Q: Which surface does this nanobody cover on its target, an ANTAR domain-containing protein from Acuticoccus?

The target sequence is MADAGPGRAALDRLTGPLENVAALLCFVAGDGWDEARADVIVRLHQVGNRRDVADAIRTAERTVRAEIDAATAIDHLADKLRRRLDGAERACITDMVSKVAYAGSNSSTRASRAVARLLKG

The starting nanobody is QVQLVESGGGLVQAGGSLRLSCAASGRYFSYLNVAWFRQAPGKEREFVAAVEDDDSTNYADSVKGRFTISRDNAKNTVFLQMNSLKPEDTAVYYCAATLLDLDSFSEEEFDYWGQGTQVTVSS

Co-folded model of the target and the binder:
């Protein structure tokens, strides 16, 4: 059994699409997450029920605290979502990622990274 | 961001009434679940009452029948009407809120907190 390390194990526990989207947005926002959090939650209510959103946000916040390299996490989460979601769903997620691009100091670079992965052919 | 400001605290005689207000900033008020907590000197902060985004209410056993929580979405404000006040109701009262569904009424469920307002009930 391959040793995935503590950070990879935390990412692998994110099984649902909503949990993966919440985690991706949290990593993209980075140090801007506190500023973006309310807007993200309200937006996720448009695509998921309130309990699922609450669970997803709480799980994402725990996952981000697991000392995972942000670039690695973004690549992993975006690749997972690309493989699991159709083109319309990926476009929706890409839009959400773009909306948090101005939240924190590295959010624009992280957003570009996530979008490139989500749209990979 | 959500900011909460409490008002309406003060000194009141036992048996009296006070009405606390919690004003919330922003256009997200209708999404909020809001609760009042209180902390007496030397005690842990405890749940008092909550009103959820669907207007469902919950109360601590110690205040049921005496306190009424309500929300006014037009004013972005939650009220706590406190009747039949007792000296043991003396505490700092805190307004707390979250945009997330509640699993419980523990402090950990709430993301936004006011600075508190003092209520003192004299005998």

A: It covers a helical surface where the target's Ala38, Ile41, Val42, Ala54 and Ile57 form a nonpolar patch, bordered by Asp39 and by Arg37, Arg50, Arg51 and Arg58. Numbering runs sequentially along each chain, with no antibody scheme. All structures and outcomes here are computed rather than measured, with binding predicted from how a model scores the interface.

Q: Taking the starting design as the baseline, what does L100W in CDR3 do?

A: This mutant is far inferior by the score. The binder's Leu100 rests against the target's Ile41, Ala54, Ile57 and Arg58. Tryptophan yields no reliable pose, perhaps because its double ring is too large for that space.

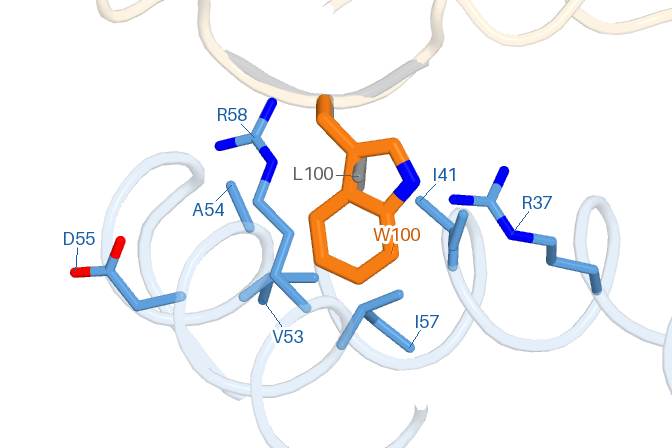
L100W is overlaid on the earlier design's pose near target Ile41, Ala54, Ile57 and Arg58, with the old side chain gray, the new one orange and target residues blue. Dashes in these pictures mark polar contacts in a single prediction; the description keeps to bonds found in a majority of the models.

Q: What about L99F, next door?

A: The score rates it inferior. Leu99 touches the target's Ala38 and Ile41, and its backbone hydrogen-bonds to Arg50. Phenylalanine is also nonpolar, but the complex becomes too uncertain to show what goes amiss.

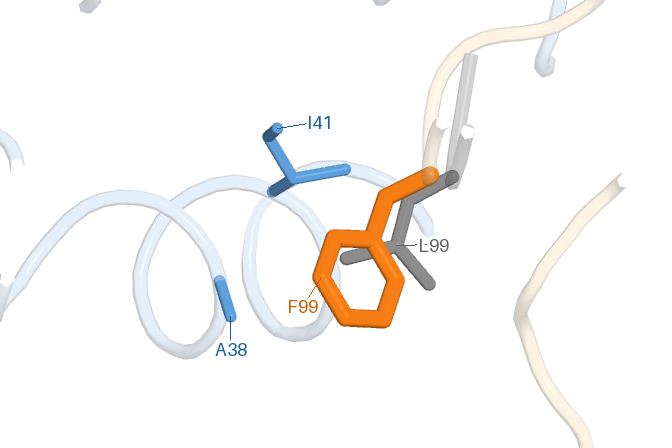
L99F is shown with target Ala38 and Ile41.

Q: How do E109I and Y112K fare together in CDR3?

A: The pair is inferior by the score. Glu109 forms a salt bridge with the target's Arg58, while Tyr112 only grazes Arg37 and Ala38. The mutant has no dependable pose. Removing an acid and adding a base may suit these arginines poorly, but neither replacement is isolated.

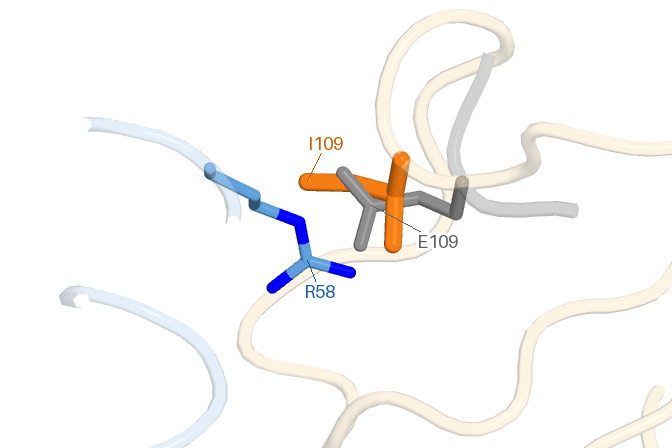
E109I is shown with target Arg58.

Q: And Y31K, in CDR1?

A: It is superior by the score and becomes the baseline. Tyrosine lies against the target's Val42, and lysine keeps that contact, presumably through the nonpolar stretch of its side chain. The contacts do not explain the gain.

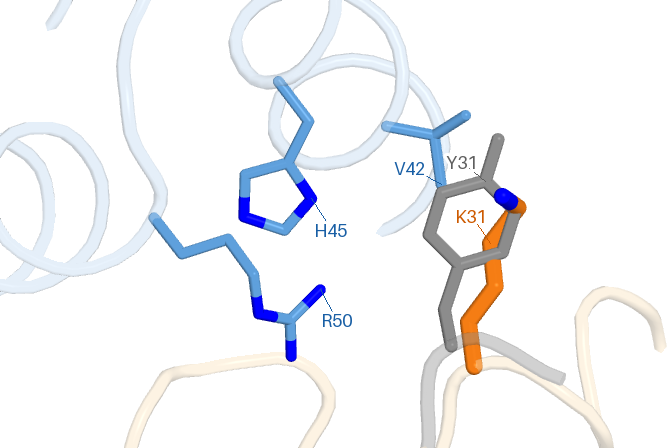
Y31K is shown with target Val42, His45 and Arg50.

Q: What happens with Y28L, in the same loop?

A: By the score, it is far inferior. Tyr28 covers the target's Ala38, Asp39 and Val42 and hydrogen-bonds to Asp39. Leucine offers neither a broad ring nor a hydroxyl, which may be why no convincing pose emerges.

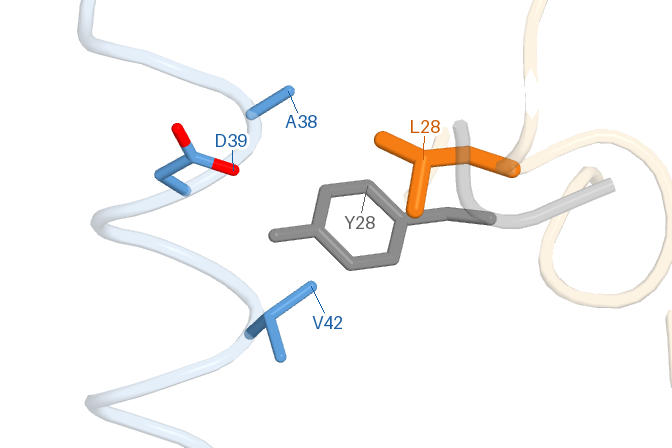
Y28L is shown with target Ala38, Asp39 and Val42.

Q: How does N33E, also in CDR1, compare?

A: It comes out inferior by the score. Asn33 hardly reaches the target's Arg50, whereas glutamate makes a salt bridge to it. The mutant also regains the backbone hydrogen bond from Leu99 to Arg50 and a contact between the binder's Asp101 and the target's Arg51. These additions leave the decline unexplained, though the binder's Asp53 and Asp101 already pair with Arg50, so another acid may crowd negative charge there.

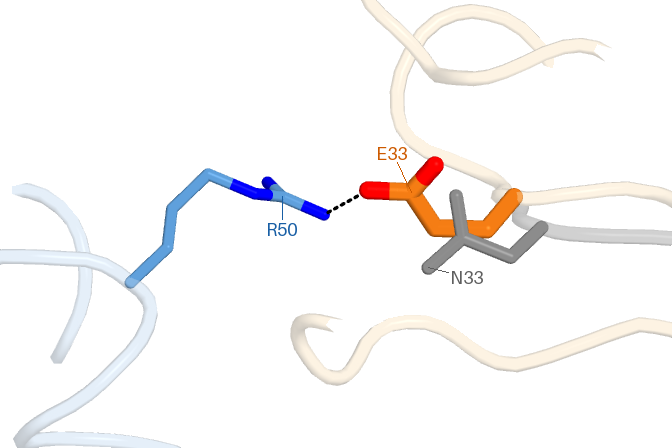
N33E is shown with target Arg50.

Q: What does L99V give?

A: A mutant far inferior by the score, with no trustworthy pose. Valine is shorter than leucine and may fail to reach the target's Ala38 and Ile41.

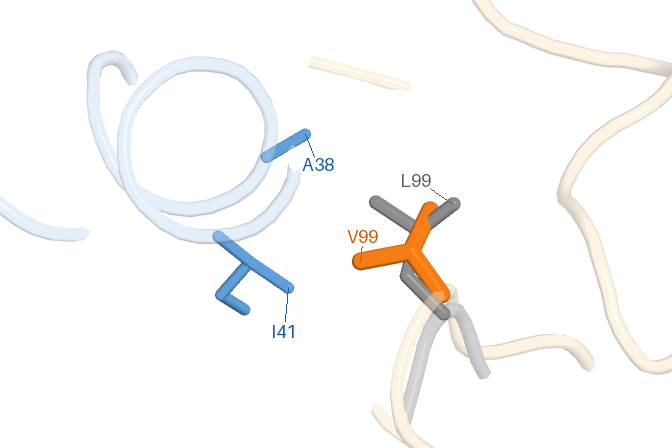
L99V is shown with target Ala38 and Ile41.

Q: And Y28M?

A: The score marks it far inferior, and its placement is uncertain. Methionine is long and flexible, but like leucine it cannot reproduce tyrosine's flat face or its hydroxyl bond to the target's Asp39. Either loss could matter.

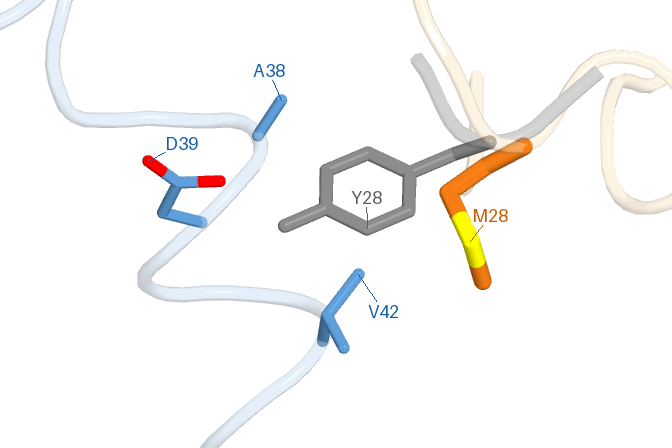
Y28M is shown with target Ala38, Asp39 and Val42.

Q: What comes of L99P?

A: It is far inferior by the score and gives no settled complex. Proline has little reach toward the target's Ala38 and Ile41, and its restricted backbone could distort CDR3.

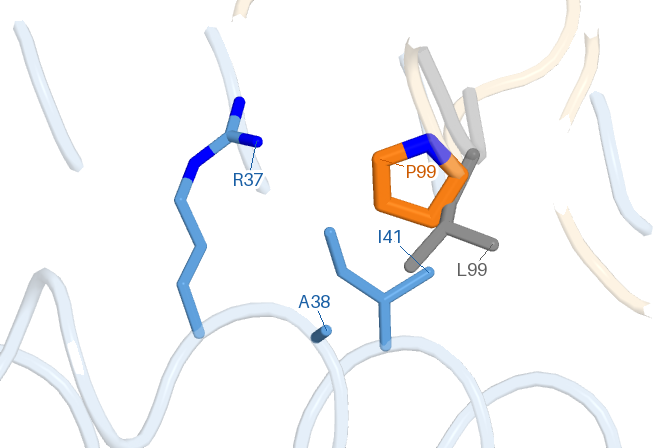
L99P is shown with target Arg37, Ala38 and Ile41.

Q: How about K31F?

A: Phenylalanine proves far inferior by the score. It touches the target's Val42 just as lysine does, so that contact cannot account for the difference. Lysine outranks both aromatic residues here, suggesting that flexibility or charge helps.

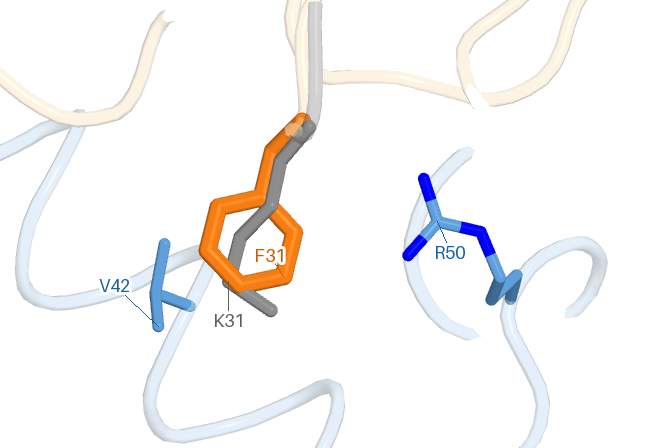
K31F is shown with target Val42 and Arg50.

Q: What does D111L do in CDR3?

A: It leaves the design far inferior by the score. Asp111 lies against the target's Arg37 and forms a salt bridge with it. Neutral leucine cannot supply that pairing, a plausible reason why no reliable pose remains.

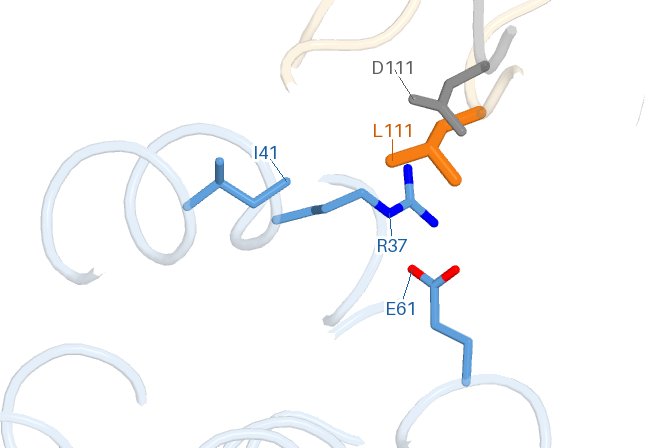
D111L is shown with target Arg37, Ile41 and Glu61.

Q: And L99Y?

A: It is about level by the score, so the baseline keeps leucine. Tyrosine makes the same contacts with the target's Ala38 and Ile41, showing that a ring can fit in the model. The contacts do not say why phenylalanine fares differently, and that comparison uses the earlier baseline.

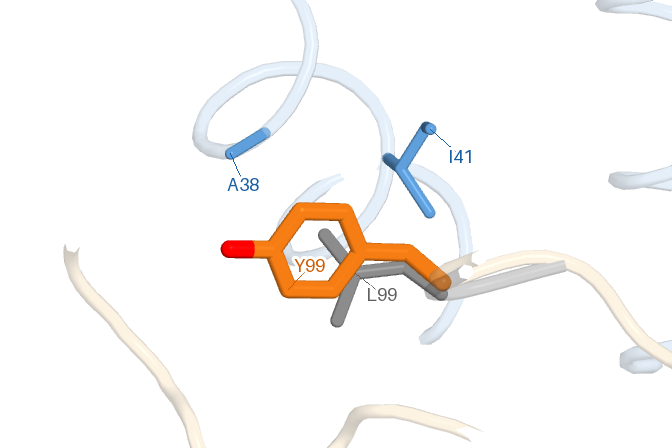
L99Y is shown with target Ala38 and Ile41.

Q: What if Y28I and L99I are combined?

A: Together they are far inferior by the score, and the pose is unresolved. The original residues cover the target's Ala38, Asp39, Ile41 and Val42 between them. Isoleucine removes the ring and hydroxyl at 28 and branches closer to the backbone at 99, so either replacement could be responsible.

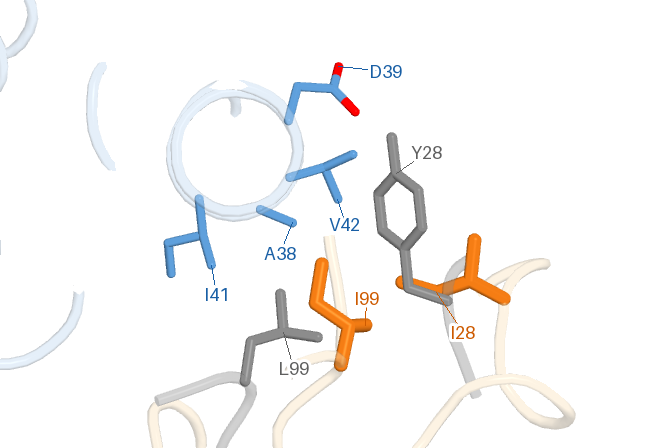
Y28I and L99I are shown with target Ala38, Asp39, Ile41 and Val42.

Q: How does D101E fare in CDR3?

A: The score rates it superior, and it joins Y31K in the baseline. Both acids lie against the target's Arg50, form a salt bridge with it and make a backbone hydrogen bond to Arg58. Glutamate's extra carbon may allow a more relaxed geometry, though the partners are unchanged.

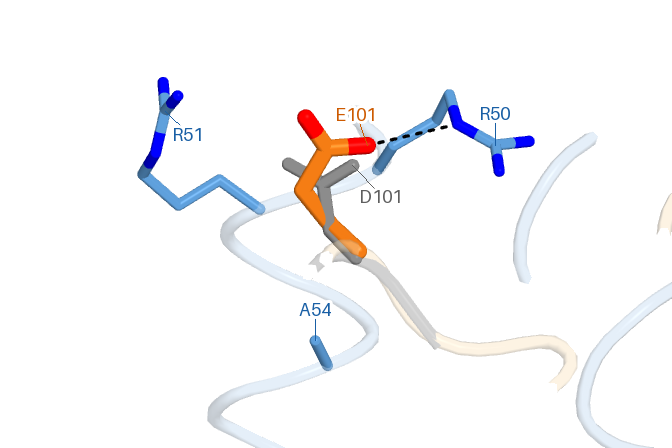
D101E is shown with target Arg50, Arg51 and Ala54.

Q: What about R27K in CDR1 with L102I in CDR3?

A: This mutant is superior by the score, and both replacements carry forward. Lysine preserves arginine's salt bridge to the target's Asp39, while neither residue at 102 makes steady contact with the target. Elsewhere, the binder's Asp103 is no longer close to the like-charged target Asp55, but Glu109 loses its salt bridge to Arg58. Reduced repulsion may help, although neither replacement can be credited alone.

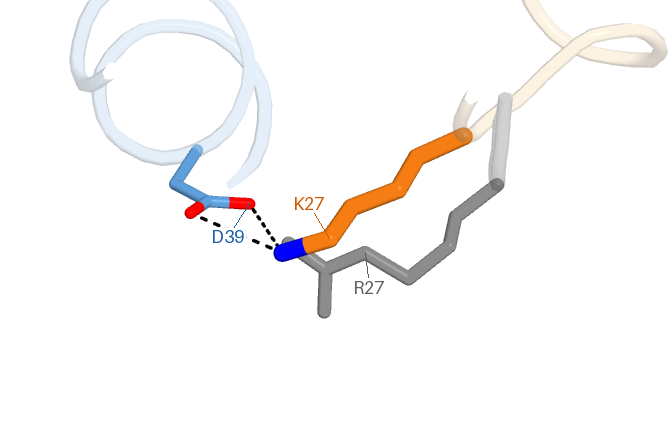
R27K is shown with target Asp39.

Q: And restoring the original residues with K27R and K31Y?

A: That is far inferior by the score, so both lysines stay. The salt bridge from 27 to the target's Asp39 and the contact from 31 to Val42 persist, leaving the drop unexplained. It agrees with the earlier preference for Lys31, but the two effects cannot be separated.

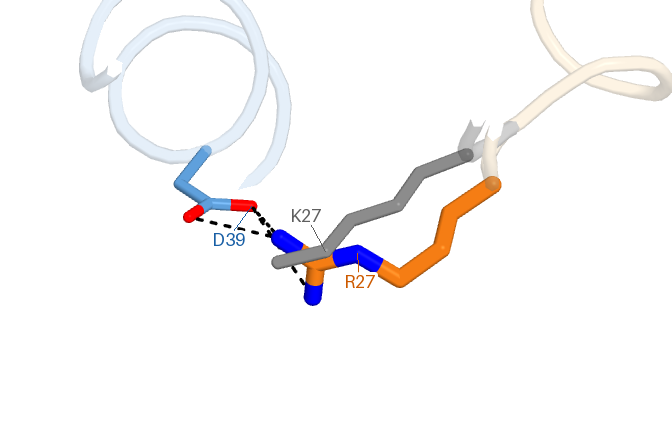
K27R is shown with target Asp39.

Q: What does L100F do?

A: By the score, it is inferior. Phenylalanine meets the same target residues as leucine: Ile41, Ala54, Ile57 and Arg58. The binder's Tyr112 gains a hydrogen bond to Arg37, and Asp111 is no longer near the target's like-charged Glu61, but Glu101 loses its backbone bond to Arg58. Taken with tryptophan, this suggests that bulky rings disturb the loop's fit.

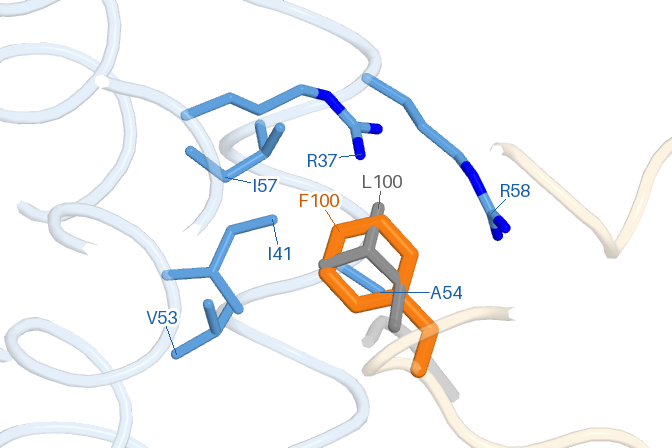
L100F is shown with target Ile41, Ala54, Ile57 and Arg58.

Q: Which design is best overall?

A: The one carrying R27K, Y31K, D101E and L102I. It is far superior to the start by the score, and its interface is predicted with confidence.

Its sequence is QVQLVESGGGLVQAGGSLRLSCAASGKYFSKLNVAWFRQAPGKEREFVAAVEDDDSTNYADSVKGRFTISRDNAKNTVFLQMNSLKPEDTAVYYCAATLLEIDSFSEEEFDYWGQGTQVTVSS

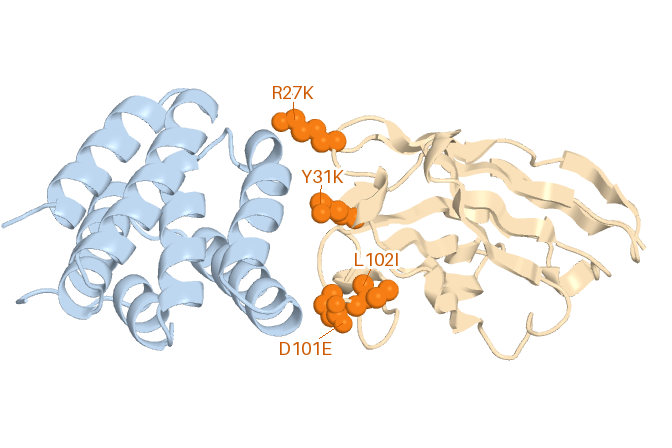
The whole final complex shows the target in pale blue and the binder in pale orange, with side chains that differ from the start as orange spheres.

Q: What does this target want from a binder?

A: The predictions favor nonpolar cover for its central patch and matching charges around it. On the binder, that means Leu100 against the target's Ile41, Ala54 and Ile57, leucine or tyrosine at 99 against Ala38 and Ile41, and Tyr28 both covering Ala38 and Val42 and bonding to Asp39.

Around these, the favored design has Lys31 beside the target's Val42 and Lys27 paired with Asp39. Its Asp53 and Glu101 pair with Arg50, Asp111 pairs with Arg37, and Glu109 meets Arg58 through packing and a backbone hydrogen bond.

The predictions argue against aromatic residues at 31 and 100, aliphatic substitutes for Tyr28, valine, proline or phenylalanine at 99, leucine in place of the acid at 111, and an extra acid at 33. An added salt bridge need not improve predicted binding, whereas small changes that preserve existing partners can.